Student: The target is a response regulatory domain-containing protein from Nitrospirota, and the binder is a nanobody, numbered sequentially along its chain.

Target: MAEKILVVDDELLILSVIEKALSKEGYKIIKARNMEEFIISLRQAPFNMLITDVYMDWNTADGIISEVKEVSPSIKVLCMSGSADKSKKYPFIEKPFKISDLRKKVRDILDELS

Starting binder: QVQLVESGGGLVQAGGSLRLSCAASGSDVSHLNRGWYRQAPGKQRDFLAVILPDGNAFYADSVKGRFTISRDNAKNTAYLQMNSLKVEDTAVYYCAASKRISLLFAYWGQGTQVTVSS

Structure prediction before any mutation:
Amino acid sequence: MAEKILVVDDELLILSVIEKALSKEGYKIIKARNMEEFIISLRQAPFNMLITDVYMDWNTADGIISEVKEVSPSIKVLCMSGSADKSKKYPFIEKPFKISDLRKKVRDILDELS
Amino acid sequence: QVQLVESGGGLVQAGGSLRLSCAASGSDVSHLNRGWYRQAPGKQRDFLAVILPDGNAFYADSVKGRFTISRDNAKNTAYLQMNSLKVEDTAVYYCAASKRISLLFAYWGQGTQVTVSS
């Protein structure tokens, strides 16, 4: 089965870029831009990976990760951040990013031995 | 042990308004998120609104601008003001309280019917 990735970001353009880039690699992408879409997306659990923005008007990365772990306890996490704030707890990719860097980071994280 | 009881449902004409109440008993829930969901026959339970302990509120797109969630922690009660009601708003309305803002609410009410006639 295709690996399923939940992507959370309040910027629609970023979600579209990530979906296009990763769908071409064979992943199934579930997008959430707000609280409603996030809650609905959890019905599609389990997920292999969560990619989440660090800052959102409606939640934080830690809050999002905590909610997703309730339905996908072994979830792999990639945070997206601006240069001013970086997660020390999870792998991250800095915005703006190259598509090739995103693809490589996602594959490396998914291939990590647990 | 927290119990939630919804009230204020009923029959209303399209274009009308209703105010739902969700009273909590058993313990103080001021530290929990309070939410409203609805379920129409044959459908899954749909998110409508959530209000955080700090008063920040978030809404489903389908009800934004028509519904307002609020809370009164002194009364241990959350409210849903529903304006400009439509026939498609007909459903059983459930309130919830939880540390989680998602589908994993710990406590649910038993539901109150809202019926909107044309």
């Amino acid at each position: 089965m295709a690996e399923k990735i939940l992507v959370v970001d309040d910027e629609l353009l970023i979600l579209s870029v990530i979906e296009k880039a990763l769908s071409k690699e064979g992943y199934k992408i579930i997008k959430a831009r707000n609280m409603e879409e996030f809650i609905i997306s959890l019905r599609q659990a389990p997920f292999n990976m969560l990619i989440t923005d660090v800052y959102m008007d409606w939640n934080t990365a830690d809050g999002i990760i905590s909610e997703v772990k309730e339905v996908s306890p072994s979830i792999k996490v990639l945070c997206m951040s601006g240069s001013a704030d970086k997660s020390k707890k999870y792998p991250f990719i800095e915005k703006p990013f190259k598509i090739s860097d995103l693809r490589k980071k996602v594959r490396d994280i998914l291939d990590e031995l647990s | 042990q927290v119990q939630l009881v919804e009230s204020g449902g009923g029959l209303v004409q399209a274009g009308g308004s209703l105010r739902l109440s969700c009273a909590a008993s058993g313990s103080d829930v001021s530290h929990l998120n309070r939410g409203w969901y609805r379920q129409a026959p044959g459908k899954q339970r749909d998110f409508l609104a959530v209000i955080l302990p700090d008063g920040n509120a978030f809404y489903a797109d389908s009800v934004k601008g028509r519904f307002t969630i609020s809370r009164d922690n002194a009364k241990n009660t959350a409210y849903l003001q529903m304006n400009s009601l439509k026939v498609e708003d007909t459903a059983v309305y459930y309130c919830a309280a939880s540390k989680r803002i998602s589908l994993l609410f710990a406590y649910w009410g038993q539901g109150t019917q809202v019926t909107v006639s044309s």

Where is the site?

Tutor: It spans the target's helical residues Met35 to Arg43 and Ser66 to Glu70, plus a loop carrying Trp58. The binder's framework meets Glu36, Ile39 and Arg43, its CDR2 meets Met35 and Trp58, and its CDR3 lies mainly around Glu67. All structures and effects of sequence changes here are computed, not measured.

Student: What's the verdict on Arg100→Asn in the binder's CDR3?

Tutor: Neutral, with predicted binding unchanged. Arginine hydrogen-bonds to the target's Ser66 and rests against Glu67 and Glu70. Asparagine keeps the Glu67 contact and hydrogen-bonds to Glu70 instead, apparently an even trade. The starting design remains the parent sequence.

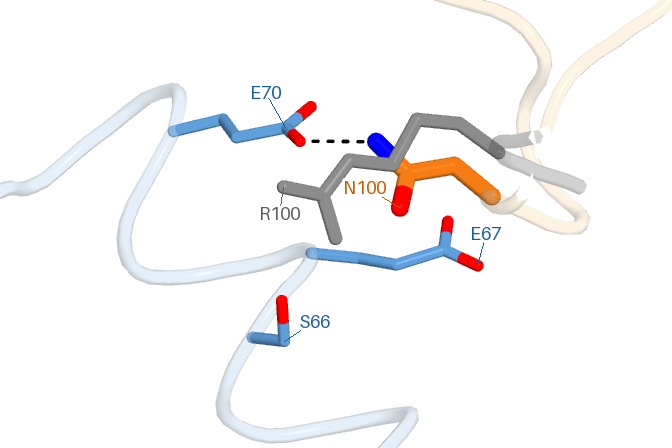
Arg100→Asn beside the target's Ser66, Glu67 and Glu70, with the old side chain gray, the new one orange and target residues blue. In every panel, a dashed line is a polar contact in that particular model; some don't hold up in repeat predictions, and the text doesn't count them.

Student: If the binder carried Phe58→Leu/Arg100→His/Leu103→Phe, would its binding get stronger?

Tutor: No, it is predicted to weaken. In the parent, the binder's Phe58 in CDR2 lies against the target's Met35 and Trp58, Arg100 holds Ser66, and Leu103 in CDR3 has no steady partner. The variant has no reliable placement, and we can't blame any one mutation.

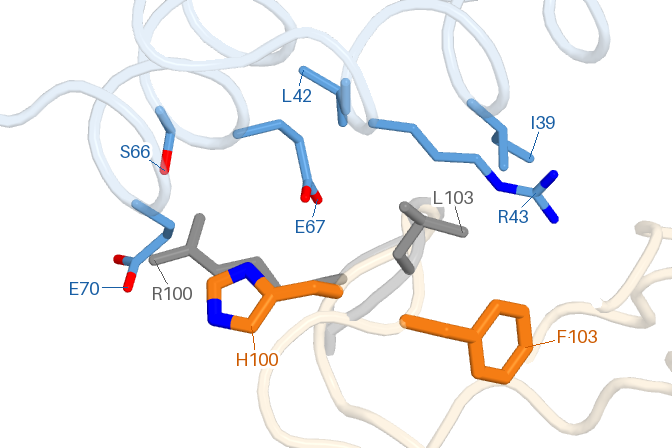
Arg100→His and Leu103→Phe, with the target's Ile39, Leu42, Arg43, Ser66, Glu67 and Glu70.

Student: Does binding rise after Val50→Phe in CDR2?

Tutor: No, predicted binding falls sharply. Valine makes no steady target contact, yet with phenylalanine the complex becomes uncertain. Perhaps there is no room for a bulky ring.

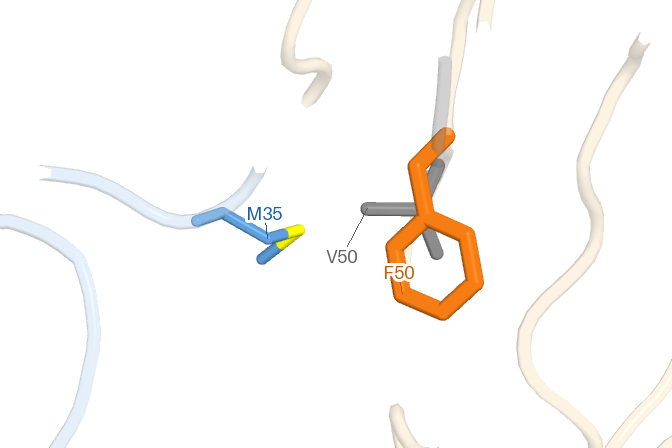
Val50→Phe near the target's Met35.

Student: Would the Phe105→Ser variant, in CDR3, outcompete the parent sequence?

Tutor: Yes, it is predicted to, and it becomes the parent. Phenylalanine has no steady partner, and serine only grazes the target's Glu70. The binder even loses its Phe58 contact with Trp58 and its Asp61 salt bridge to Arg33. The contacts don't explain the gain, though shedding the ring might let the loop settle better.

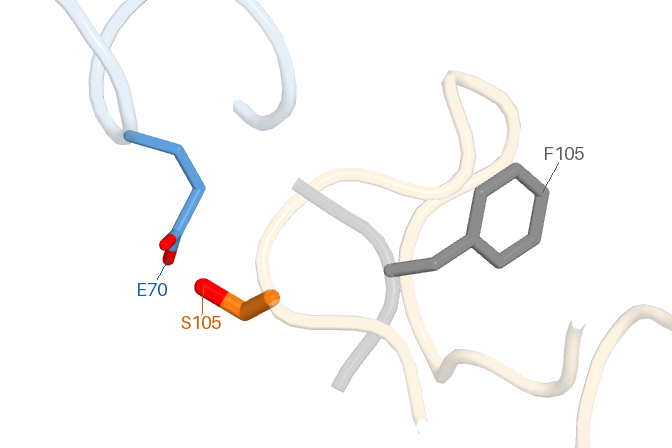
Phe105→Ser near the target's Glu70, with the old binder laid onto the new pose.

Student: Could Val50→Ala/Tyr59→Ser/Leu104→Asn boost affinity?

Tutor: No, predicted binding stays level, so the parent stands. In CDR2, Ala50 rests on the target's Met35 where valine brushed Ile39, and Ser59 loses tyrosine's faint touch on Glu36. In CDR3, Asn104 gives up packing against Leu42 and just skims Glu70 and Val71. New contacts elsewhere, including the binder's Phe47 with Met35, may offset that loss.

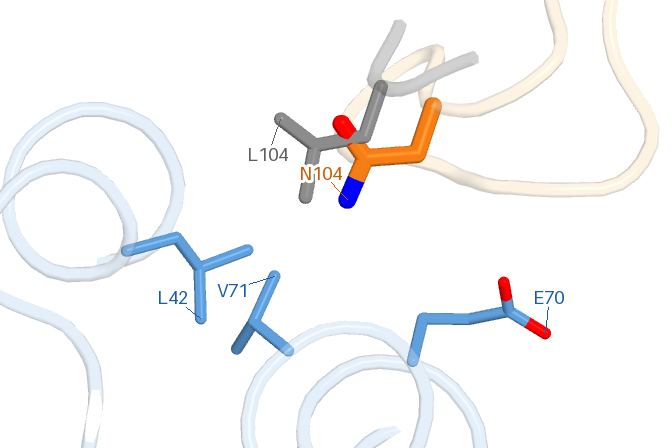
Leu104→Asn with the target's Leu42, Glu70 and Val71.

Student: If we make Arg100→Ser, do we lose affinity?

Tutor: Yes, predicted affinity falls. In this parent, arginine hydrogen-bonds to the target's Ser66, lies against Glu67 and forms a salt bridge with Glu70. Serine leaves the binder without a dependable pose, perhaps because it is too short to engage those glutamates.

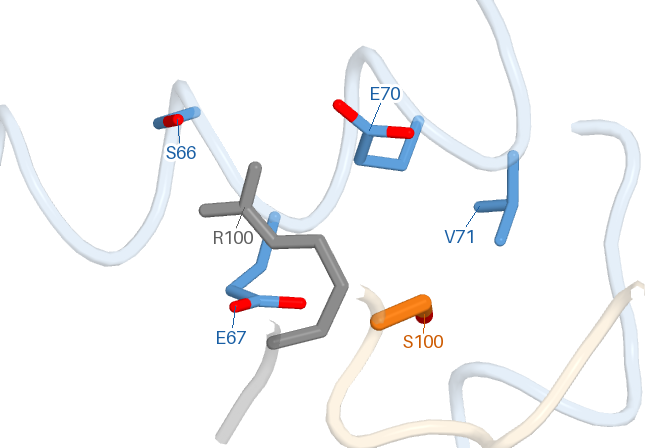
Arg100→Ser with the target's Ser66, Glu67, Glu70 and Val71.

Student: What's the verdict on Ile101→Phe in CDR3?

Tutor: Favourable: predicted binding improves, and we carry it forward. Isoleucine packs against the target's Met35 and makes a backbone hydrogen bond to Glu67. Phenylalanine keeps both and also packs against Phe38, Asn59, Gly63 and Glu67. The broad ring seems to fill a partly hydrophobic hollow that isoleucine only begins to occupy.

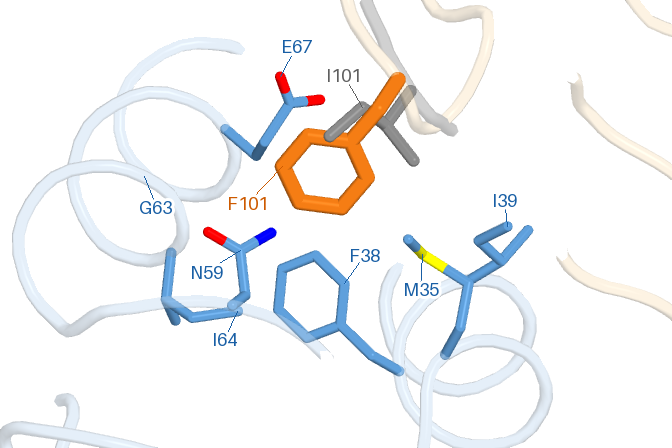
Ile101→Phe among the target's Met35, Phe38, Ile39, Asn59, Gly63, Ile64 and Glu67.

Student: If the binder carried Phe58→Ile, would it bind more strongly?

Tutor: No, it is expected to bind far more weakly. The ring's packing against the target's Met35 and Trp58 gives way to an uncertain complex. Isoleucine is hydrophobic too, so a flat aromatic face probably matters here. That also fits the earlier setback involving leucine at this position.

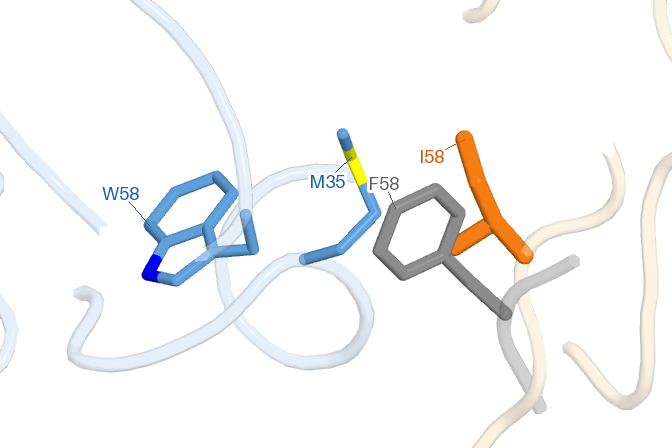
Phe58→Ile beside the target's Met35 and Trp58.

Student: Does binding rise after Phe101→Ser?

Tutor: No, it drops steeply in the prediction, and no convincing pose remains. A small polar side chain presumably leaves the hollow by the target's Met35 and Phe38 empty. Serine could still offer the backbone hydrogen bond to Glu67, so that bond alone seems insufficient.

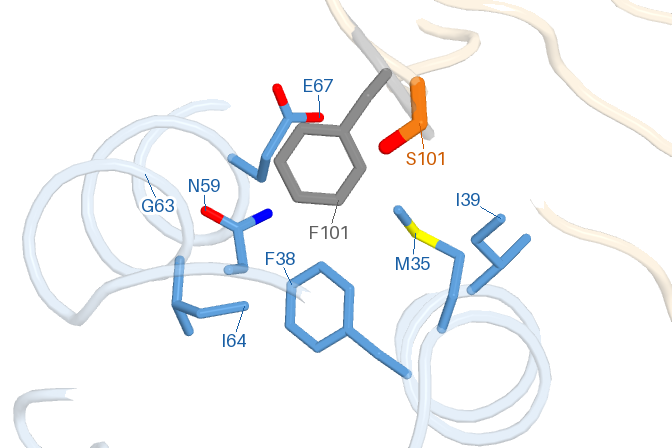
Phe101→Ser laid onto the earlier design's pose, with the target's Met35, Phe38, Ile39, Asn59, Gly63, Ile64 and Glu67.

Student: Would the Leu104→Lys variant outcompete the parent sequence?

Tutor: No, it is predicted to lose. Leucine now lies against the target's Leu42, Glu70 and Val71, whereas lysine merely brushes Glu70, forming no salt bridge despite the opposite charge. The binder's Phe101 also slips from Phe38 and Asn59 toward Ile39. Lysine may therefore cost both local packing and the seating of that ring.

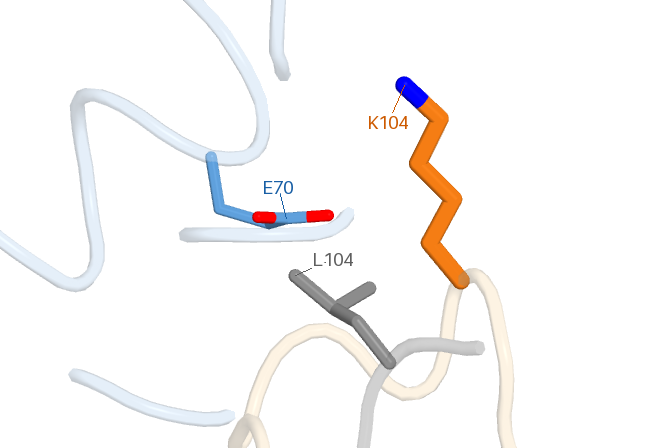
Leu104→Lys near the target's Glu70, with the old binder laid onto the new pose.

Student: Could Arg100→His on its own boost affinity?

Tutor: Yes, predicted binding improves, giving a new parent. Arginine's bonds to the target's Ser66 and Glu70 go, but histidine hydrogen-bonds to Glu67 and packs against both glutamates. The binder's Asp61 also regains its salt bridge to Arg33. A compact polar ring seems to suit this spot better than a long charged chain.

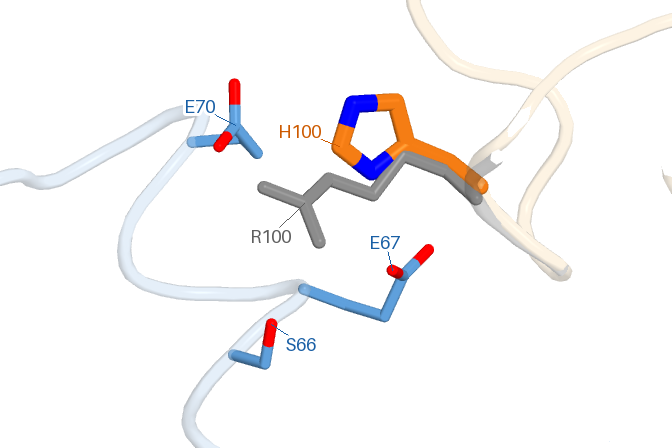
Arg100→His with the target's Ser66, Glu67 and Glu70.

Student: If we make Leu104→Ile, do we lose affinity?

Tutor: No, predicted affinity is kept, though the parent retains leucine. Isoleucine still covers the target's Glu70 and Val71 and loses only Leu42, which suggests that contact is dispensable.

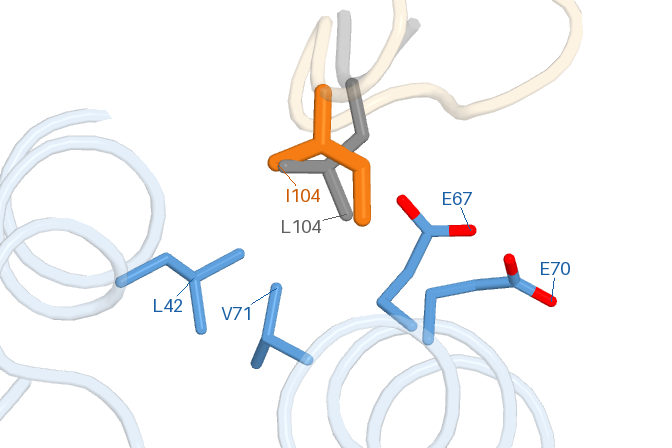
Leu104→Ile with the target's Leu42, Glu67, Glu70 and Val71.

Student: What's the verdict on His100→Asn?

Tutor: Very unfavourable, with much weaker predicted binding and no trustworthy pose. Asparagine can hydrogen-bond, but may not replace the ring's packing against the target's Glu67 and Glu70. It matches arginine in the starting design, so its effect seems to depend on the surrounding loop, which now carries Phe101 and Ser105.

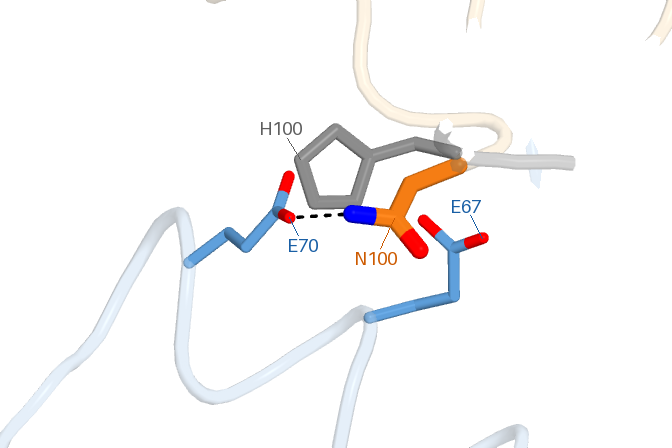
His100→Asn beside the target's Glu67 and Glu70.

Student: If the binder carried His100→Gly, would binding get stronger?

Tutor: No, it is predicted to weaken greatly, and the binder's placement becomes unclear. Glycine has no side chain to bond with the target's Glu67 or lean on Glu70, and it may loosen the loop too.

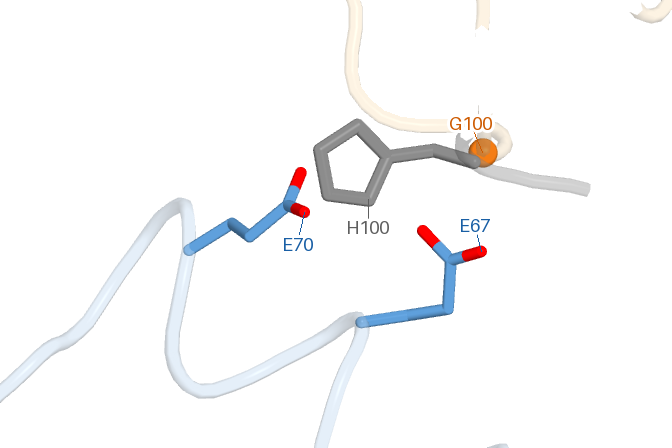
His100→Gly beside the target's Glu67 and Glu70.

Student: Does binding rise after Leu52→Phe/Phe58→Tyr/Leu103→Phe?

Tutor: Yes, predicted binding rises, and all three enter the parent. In CDR2, Phe52 reaches the target's Met35 where leucine had no steady contact, and Tyr58 preserves the aromatic packing against Met35 and Trp58. Position 103 still has no steady partner. The binder's Val50 also settles on Met35, while contacts with Arg33, Leu42 and Gly63 go. Fuller enclosure of the methionine is a plausible reason, but no mutation earns the credit alone.

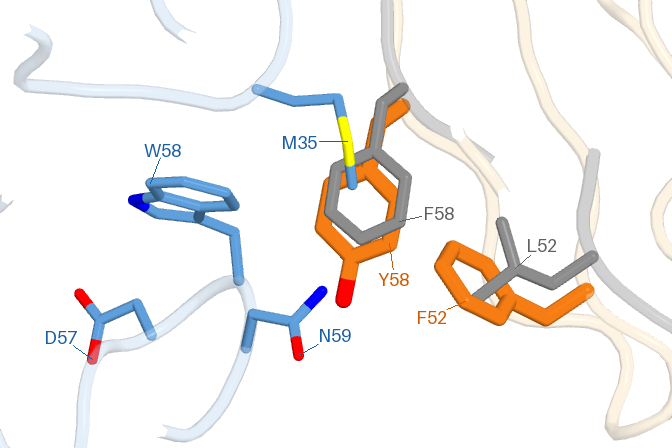
Phe58→Tyr and Leu52→Phe with the target's Met35, Asp57, Trp58 and Asn59.

Student: Would the Tyr59→Glu variant outcompete the parent sequence?

Tutor: No, it is predicted to lose, so tyrosine stays. Neither residue steadily touches the target, and the binder's His100 even gains a hydrogen bond to Glu70, so contacts don't explain it. Extra negative charge may be unwelcome against such an acidic site.

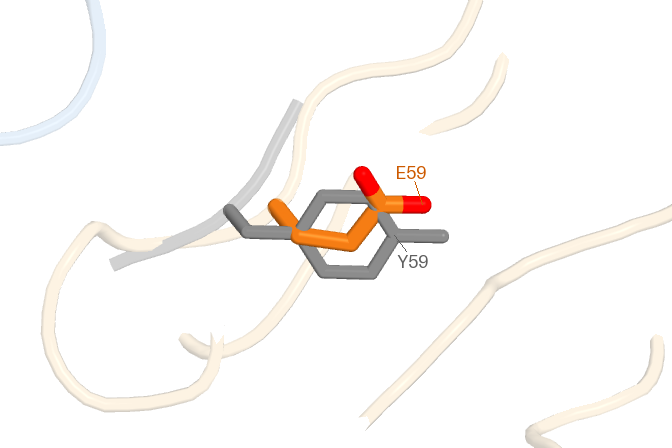
Tyr59→Glu, with no target residue close enough to be drawn.

Student: Which design comes out best overall?

Tutor: The one carrying Leu52→Phe/Phe58→Tyr/Arg100→His/Ile101→Phe/Leu103→Phe/Phe105→Ser. It has a confidently modelled interface and is predicted to bind far better than the starting design.

Its sequence: QVQLVESGGGLVQAGGSLRLSCAASGSDVSHLNRGWYRQAPGKQRDFLAVIFPDGNAYYADSVKGRFTISRDNAKNTAYLQMNSLKVEDTAVYYCAASKHFSFLSAYWGQGTQVTVSS

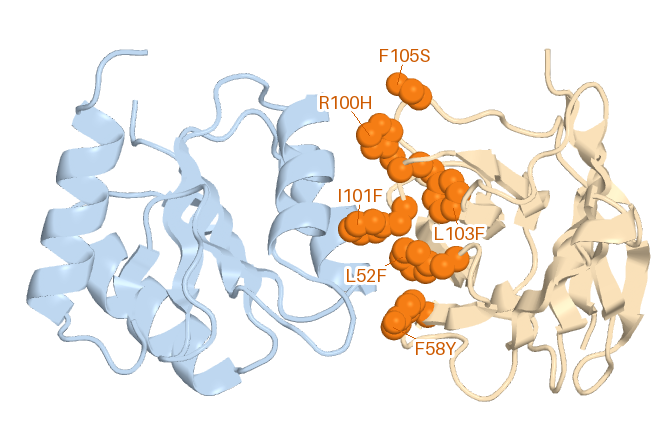
The whole final complex, with the target pale blue, the binder pale orange and side chains that differ from the start as orange spheres.

Student: What does this target want from a binder?

Tutor: The predictions favor aromatic packing around the target's Met35. That means phenylalanine at binder position 101, reaching toward Phe38, and phenylalanine or tyrosine at 58 against Trp58, with Phe47, Val50 and Phe52 completing the enclosure. The target's Glu67 takes hydrogen bonds from the binder's His100, Ser102 and the backbone at 101. Leucine or isoleucine at 104 covers Val71, and serine is preferred to phenylalanine at 105. In the framework, Gln44 and Arg45 hydrogen-bond to the target's Arg43, though no candidate tests them.

The predictions disfavor a bulky ring at binder position 50, a branched aliphatic side chain at 58, glutamate at 59, serine at 101 and lysine at 104. At 100 they disfavor serine, glycine and, in the remodelled loop, asparagine. Although the site is acidic, they reward a close fit more than positive charge.